A nanobody for a nucleotidyl transferase domain protein

The surface that this binder covers combines a helix carrying L74, K75, T77 and E78 with loops rich in positive charge, including K67, R69, K71 and R108. Greasy and aromatic spots, such as V109 and Y113, lie among the charges. The target is a polymerase nucleotidyl transferase domain-containing protein from Gammaproteobacteria, and the sequence may be one domain of it.

Target sequence: MADTSPIRDSSGNAILLPSLAEVERMLRRNLWSKRKYTILAAHVVGSVAKGTATPDSDIDIALVIPKVRGKSSLKVTEGYHSRFSFDHQMPHFHGRRIDIQFFYEESRVLDTYSKLPLQGES

The binder is a nanobody, a single antibody domain that meets its target mainly through three loops, CDR1, CDR2 and CDR3. Residues are numbered sequentially along each chain as shown.

Starting binder sequence: QVQLVESGGGVVQAGGSLRLSCAASGSDFSRKHYAWYRQAPGNVRRLVAAIPGFFSDGNYEDSVRGRFTISRDNAENTVSLQMNSLKPEDTAIYYCNVLPDGGDDDGDDDSWGQGTQVTVSS

The two are predicted to dock like this:
Amino acid sequence: MADTSPIRDSSGNAILLPSLAEVERMLRRNLWSKRKYTILAAHVVGSVAKGTATPDSDIDIALVIPKVRGKSSLKVTEGYHSRFSFDHQMPHFHGRRIDIQFFYEESRVLDTYSKLPLQGES
Amino acid sequence: QVQLVESGGGVVQAGGSLRLSCAASGSDFSRKHYAWYRQAPGNVRRLVAAIPGFFSDGNYEDSVRGRFTISRDNAENTVSLQMNSLKPEDTAIYYCNVLPDGGDDDGDDDSWGQGTQVTVSS
């Protein structure tokens, strides 16, 4: 049975998480989501998933996509992040920056992360 | 293929510290994912810590969190594992690994070093 208690940061504040649909909207707004990439799965990773988030922590989202010919998943992530600068920042959700990383189904890198499923697909 | 050489193992008293180093050769060091694994006698090789390529801090097994720190030095092409507050149960052969990310470029290696022995005496 899933625990319905809110995830909290180190100050005890609830951490509000985006839905998959909200993440997809963030991708579309940055012109990246016109991609050929299908989102096969989505996870919360990083300090939020580990239970070590602080008030300043990002929400890290891992998106599983089909393999892109000739590119590592790091190169795909690099391509997404290269769209942002001081003047065009990453998306935010309720005051927290959303950092998106891309992974392939075959990756053993994602296996090394603590993960929570992303909710709200209904 | 990436070649990996571990060093820094040895015998240390409980409560002590050791720093393991992994020298990596090959292309694209900064775009590869590295991990340390360990294997105690009679056990399977288990993840200790991982440091993915571009954006993440290290990820850690629960039993070492707060005591061990994985880091990389892109200028020296090395990955390190700082081990503090060592316990006898940390006794194992420690291996450096390049984690495959599932892509089809030259960054998708599953390479291992020969290992370095760490022995923690009580």
């Amino acid at each position: 049975m899933a625990d319905t208690s809110p995830i909290r940061d180190s100050s005890g504040n609830a951490i509000l998480l985006p839905s998959l649909a909200e993440v997809e909207r963030m991708l579309r707004r940055n012109l990246w989501s016109k991609r050929k990439y299908t989102i096969l799965a989505a996870h919360v990773v990083g300090s939020v998933a580990k239970g070590t988030a602080t008030p300043d922590s990002d929400i890290d989202i891992a998106l599983v996509i089909p393999k892109v010919r000739g590119k590592s998943s790091l190169k795909v992530t690099e391509g997404y992040h290269s769209r942002f600068s001081f003047d065009h920042q990453m998306p935010h959700f309720h005051g927290r920056r959303i950092d998106i990383q891309f992974f392939y189904e075959e990756s053993r890198v994602l296996d090394t992360y603590s993960k929570l499923p992303l909710q709200g697909e209904s | 293929q990436v070649q990996l050489v571990e060093s820094g193992g040895g015998v240390v008293q409980a409560g002590g510290s050791l720093r393991l180093s992994c020298a990596a050769s090959g292309s694209d060091f900064s775009r590869k994912h590295y991990a340390w694994y360990r294997q105690a006698p009679g056990n399977v090789r288990r993840l200790v810590a991982a440091i993915p390529g571009f954006f993440s801090d290290g990820n850690y097994e629960d039993s070492v969190r707060g005591r061990f720190t994985i880091s990389r030095d892109n200028a020296e092409n090395t990955v390190s594992l700082q081990m503090n507050s060592l316990k006898p149960e940390d006794t194992a052969i420690y291996y450096c690994n390049v984690l495959p990310d599932g892509g089809d470029d030259d960054g998708d290696d599953d390479s291992w070093g020969q290992g370095t022995q760490v022995t923690v005496s009580s």

Nobody has made or tested any of these binders; every structure and every effect on binding described here is a computed prediction. The starting binder has no reliably predicted placement on the target, so its contacts are unknown. Each candidate below is compared with the working design, the best one so far.

Q: What does the substitution D105Y do, in the middle of the binder's CDR3?

A: Computed binding goes up, and D105Y joins the working design. What D105 did beforehand cannot be said, but Y105 now rests against the target's G70, K71 and S72. A likely reason is that tyrosine offers a broad aromatic surface where aspartate has only a short, charged side chain.

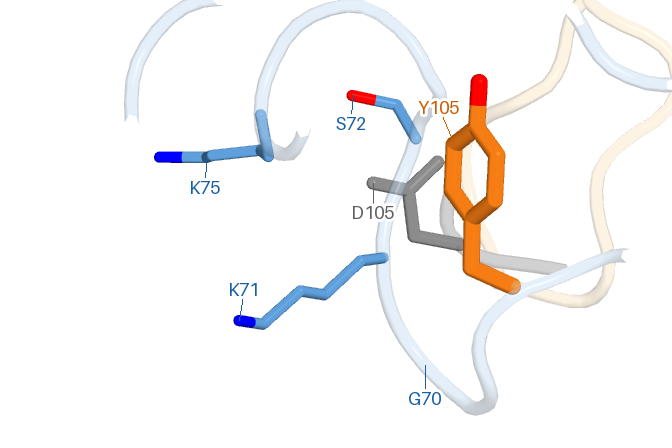
Close-up of D105Y, with the old side chain in gray, the new one in orange and the target's G70, K71, S72 and K75 in blue. Throughout, dashed lines are the polar contacts of just the one model drawn; a bond that most other predictions lack is treated as absent in the text.

Q: What if two neighbors in CDR2 change together, F54Y + F55H?

A: Computed binding hardly moves, and the working design stays as it is. F54 lies against the target's L74, T77 and Q101, while Y54 keeps only L74. F55 touches V45, D60, Q101 and Y113, but H55 has no lasting contact. The binder's G58 also loses a backbone hydrogen bond to K50. With so much given up, the contacts don't explain the level result.

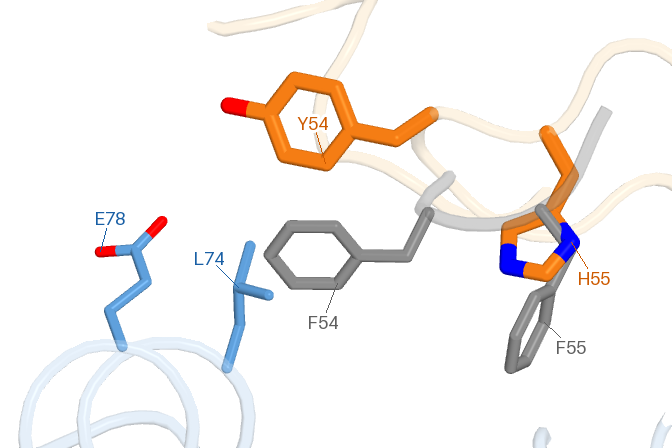
Close-up of F54Y + F55H, with the old binder laid onto the new pose and the target's L74 and E78 drawn.

Q: How does G102K fare, in the glycine pair of CDR3?

A: Computed binding goes down sharply, so G102 stays. This glycine only grazes the target's K67, Y104, E106 and S107, and K102 has no reliable predicted position. Bulk may be the problem, since a long side chain now has to fit where there was none.

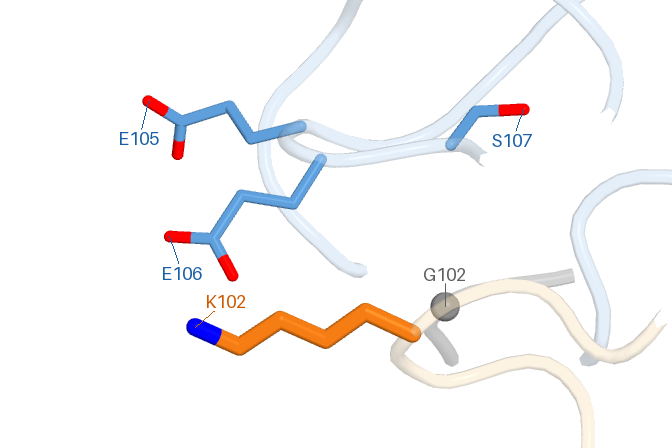
Close-up of G102K, with the target's E105, E106 and S107 drawn.

Q: And D57T, toward the end of CDR2?

A: Here computed binding goes down, and D57 is kept. The aspartate lightly touches the target's K50; T57 makes no steady contact. The loss probably reflects charge, because aspartate is negative and suits a positive lysine, while threonine is neutral.

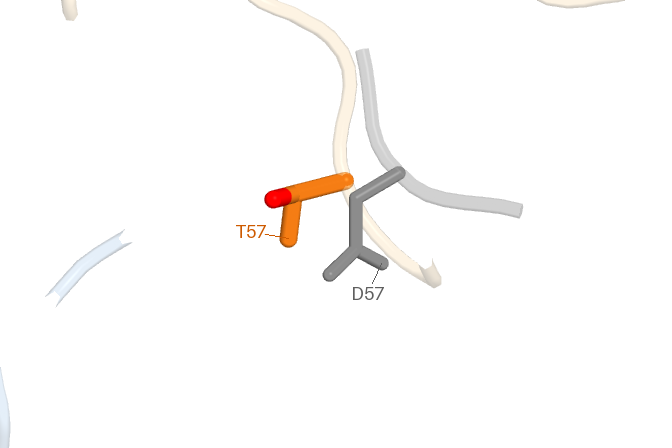
Close-up of D57T, with the old binder laid onto the new pose and no target residue close enough to be drawn.

Q: Position 102 comes up again, this time as G102Q. Does an uncharged side chain change the picture?

A: No: computed binding goes down by a large margin once more, and the glycine remains. Its light contacts with K67, Y104, E106 and S107 give way to a side chain that cannot be placed with confidence. Glutamine is neutral and lysine is positive, so the shared trouble is more likely size than charge.

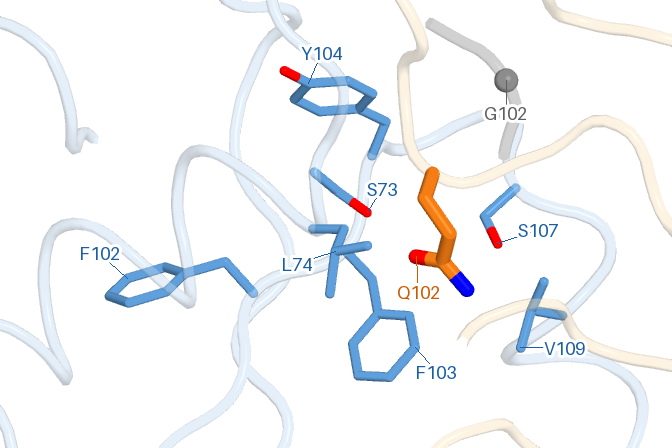
Close-up of G102Q, laid onto the earlier design's pose, with target residues including S73, Y104, S107 and V109 drawn.

Q: What follows from D101T, just before those glycines in CDR3?

A: Computed binding goes down, and the working design keeps D101. That aspartate sits against the target's S72, S73 and Y104 and hydrogen-bonds to S73, including to its backbone. T101 has no dependable predicted position. Threonine is uncharged and shaped differently, so it may be unable to replace those bonds.

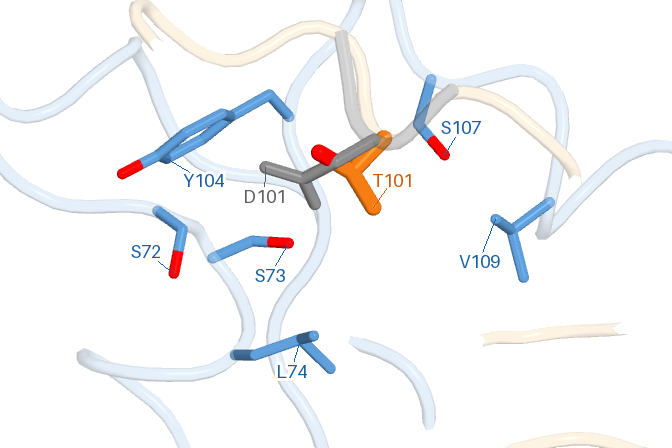
Close-up of D101T, with target residues including S72, S73, L74 and Y104 drawn.

Q: What does R31G do in CDR1?

A: It sends computed binding down, and R31 is retained. The arginine lies along the target's L74 and forms a salt bridge with E78; G31 merely brushes L74. Elsewhere, the binder's N59 loses its contact with T112. Glycine has neither the reach nor the positive charge to pair with E78, which plausibly accounts for the drop.

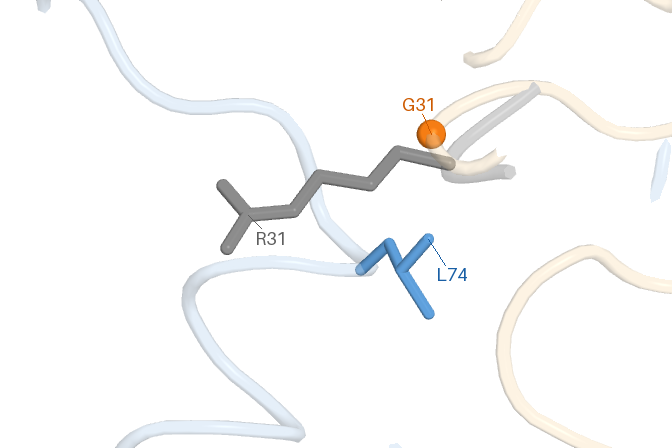
Close-up of R31G, with the old binder laid onto the new pose and the target's L74 drawn.

Q: CDR2 changes at two adjacent positions in G53V + F54L. What is the effect?

A: Computed binding goes up, and both substitutions enter the working design beside D105Y. G53 had no steady contact, whereas V53 now meets the target's L74. L54 keeps the partners F54 had: L74, T77 and Q101. An extra nonpolar contact with L74 may help, but the pair was tried together, so neither change can claim the gain.

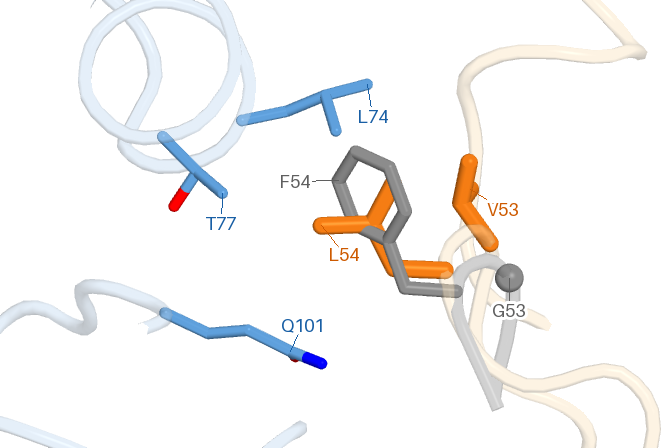
Close-up of G53V + F54L, with the target's L74, T77 and Q101 drawn.

Q: What about L54F + P100D, one change in CDR2 and one in CDR3?

A: Computed binding goes down steeply, and neither is adopted. In the working design L54 covers the target's L74, T77 and Q101, while P100 lies against R108 and shares a backbone-to-backbone hydrogen bond with it. Neither new residue has a trustworthy position. This candidate alone cannot show which substitution does the harm.

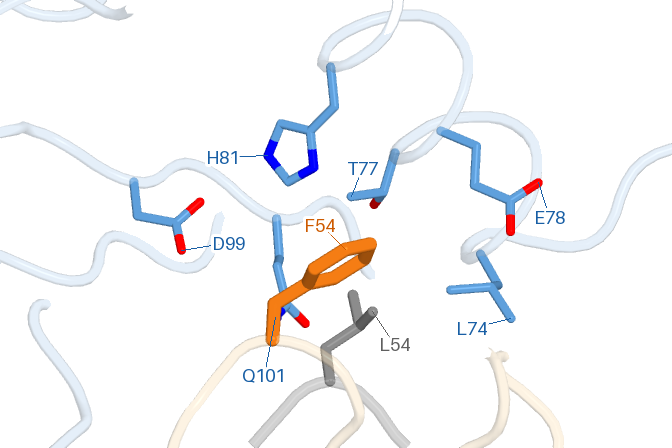
Close-up of L54F, with target residues including L74, T77, E78 and Q101 drawn.

Q: How does G103I, at the second CDR3 glycine, turn out?

A: Computed binding goes down a great deal, and G103 stays. The glycine skims the target's K67 and Y104; I103 touches only K67, and only lightly. Other binder residues suffer too: R31 loses its packing on L74, N97 its hydrogen bond to R108, and L99 its contact with R108. A bulky side chain in place of glycine may be shifting the loop.

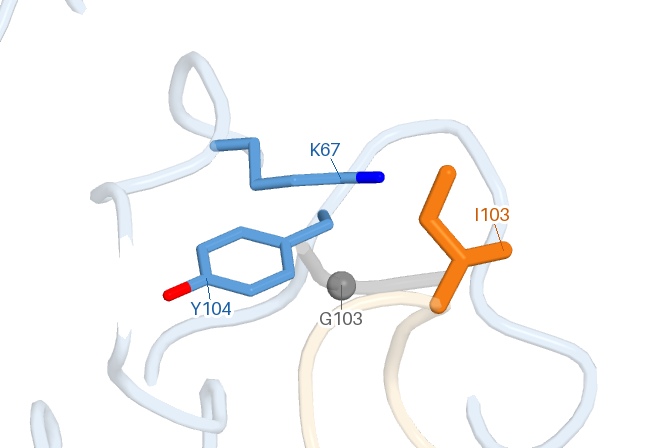
Close-up of G103I, with the target's K67 and Y104 drawn.

Q: N97D, at the start of CDR3, swaps an amide for an acid of similar size. What happens?

A: Computed binding goes down heavily, so N97 is kept. It hydrogen-bonds to the target's R108, while D97 has no confident placement. Charge alone would seem to favor an acid near arginine, so the contacts leave this result unexplained.

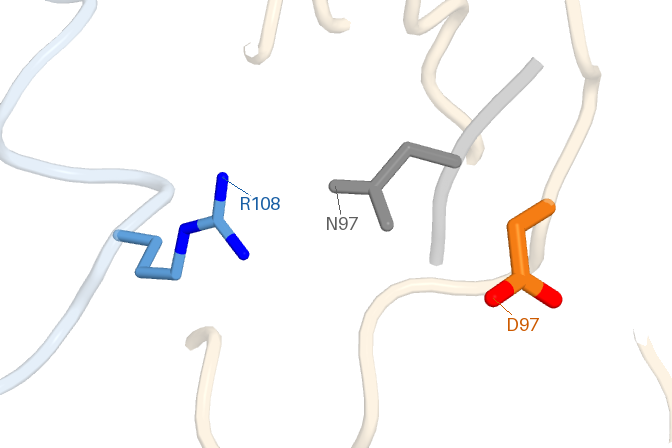
Close-up of N97D, with the target's R108 drawn.

Q: What comes of F55E in CDR2?

A: Computed binding goes up, and F55E joins D105Y, G53V and F54L in the working design. F55 touches the target's G46, Q101 and Y113; E55 keeps only Y113. Elsewhere the binder's P52 gains contact with V109, and N59 a hydrogen bond to T112. A charged, polar side chain may simply suit this partly exposed edge better than a large greasy one.

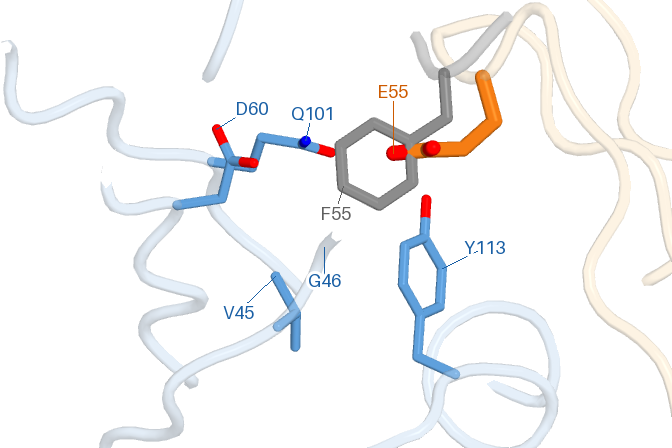
Close-up of F55E, with target residues including G46, Q101 and Y113 drawn.

Q: What does P100S change in CDR3?

A: Computed binding stays about level, and P100 remains in the working design. The backbone-to-backbone hydrogen bond with the target's R108 survives, though the proline's packing on that residue is gone. Serine is small and uncharged, which may be why it is tolerated.

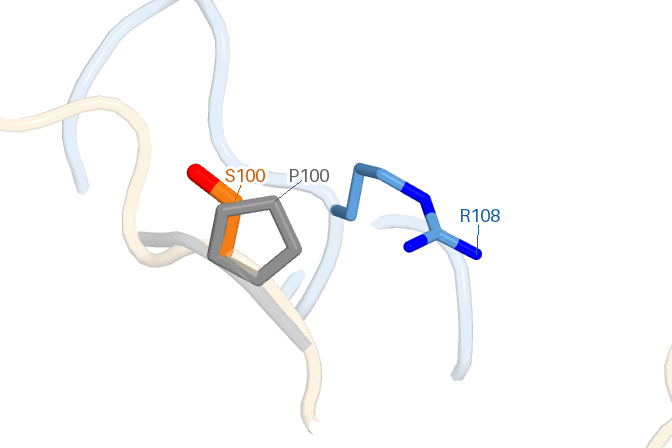
Close-up of P100S, with the target's R108 drawn.

Q: And L99T, one position earlier?

A: Computed binding goes down severely, and L99 is kept. Leucine packs against the target's R108, V109 and T112; T99 still reaches the first two but not T112. The binder's P52 also loses V109, and N59 loses both its packing on T112 and its hydrogen bond there. Threonine is smaller and more polar, so it probably fills this spot less well.

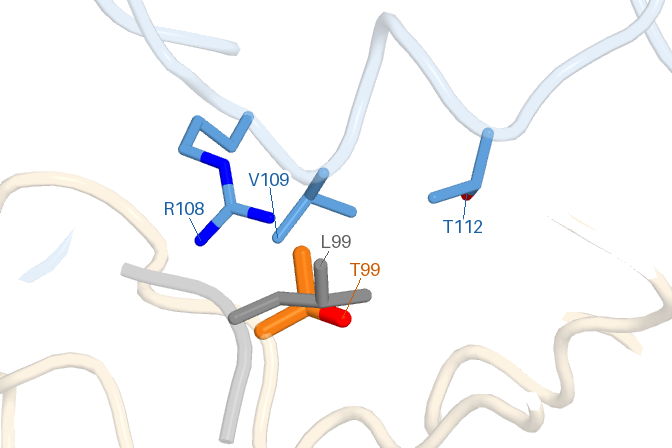
Close-up of L99T, with the target's R108, V109 and T112 drawn.

Q: What does D110A do near the end of CDR3?

A: Computed binding goes down, and D110 stays. It forms a salt bridge with the target's R108, while A110 has no steady contact. N97 also loses its hydrogen bond to R108, and D101 loses one to S73 along with its packing on Y104. Alanine carries no charge to pair with arginine, the likely root of the drop.

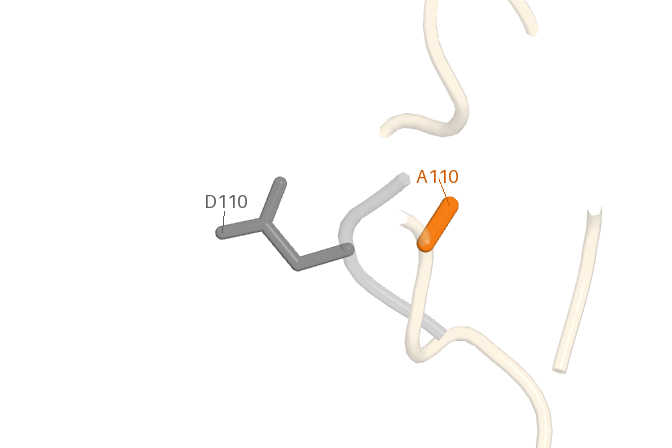
Close-up of D110A, with the old binder laid onto the new pose and no target residue close enough to be drawn.

Q: What if two CDR3 positions change at once, L99A + G103V?

A: Computed binding goes down far, and both original residues stay. L99 had packed on the target's R108, V109 and T112, and G103 had grazed K67 and Y104; neither replacement is placed reliably. The smaller residue at 99 and the bulkier one at 103 could each contribute, but their shares cannot be separated.

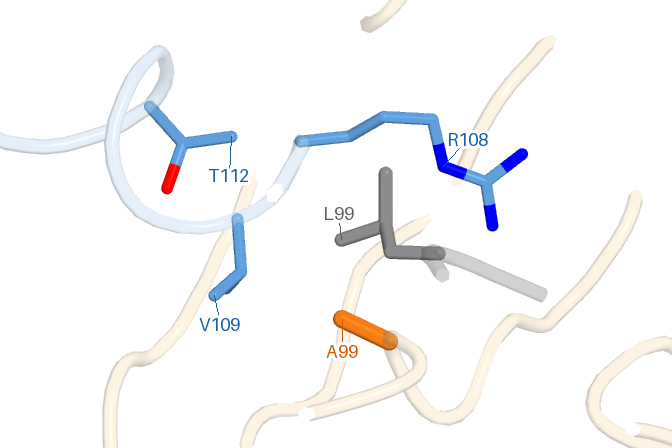
Close-up of L99A, with the target's R108, V109 and T112 drawn.

Q: What does P100D do by itself?

A: Computed binding goes down strongly, and P100 stays. D100 keeps the backbone-to-backbone hydrogen bond with the target's R108 but not the packing. L99 also loses its contact with R108, D101 loses its hydrogen bonds to S73, and R31 ends up near K75, a like charge. Since P100S held level, the added negative charge, right beside the binder's own D101, is a plausible culprit.

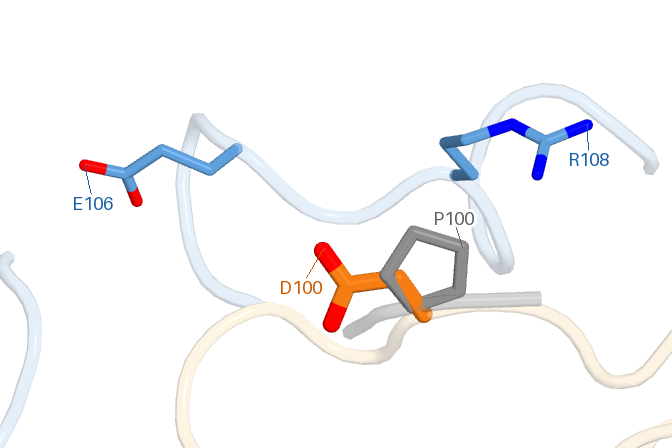
Close-up of P100D, with the target's E106 and R108 drawn.

Q: Which design comes out best overall?

A: It is the working design carrying D105Y, G53V, F54L and F55E. Its computed binding is far above the starting binder's, and its predicted interface is confident.

Final binder sequence: QVQLVESGGGVVQAGGSLRLSCAASGSDFSRKHYAWYRQAPGNVRRLVAAIPVLESDGNYEDSVRGRFTISRDNAENTVSLQMNSLKPEDTAIYYCNVLPDGGDYDGDDDSWGQGTQVTVSS

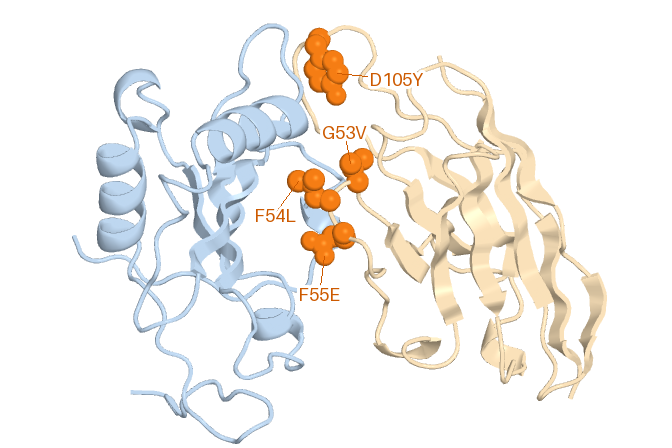
The whole final complex, with the target in pale blue, the binder in pale orange and the side chains that differ from the start as orange spheres.

Q: What does this target want from a binder?

A: The predictions favor a binder that matches its charges and covers its greasy spots. In CDR1, position 31 calls for a long, positive side chain to reach E78 and L74. In CDR2, nonpolar residues at 53 and 54 suit L74, though valine and leucine were credited only as a pair. Glutamate at 55 is favored over phenylalanine, and an acid at 57 over threonine.

CDR3 carries much of the interface. Position 99 needs leucine's bulk against R108, V109 and T112. Aspartate is favored at 101, for S73, and at 110, for R108, while tyrosine at 105 covers G70, K71 and S72. Asparagine at 97 is preferred to aspartate, for reasons that remain unclear.

What to avoid is just as specific: side chains larger than glycine at 102 and, on the evidence of isoleucine, at 103, and a negative charge at 100, where proline or serine serves about equally. An acid helps only in certain places, even on a surface this positive.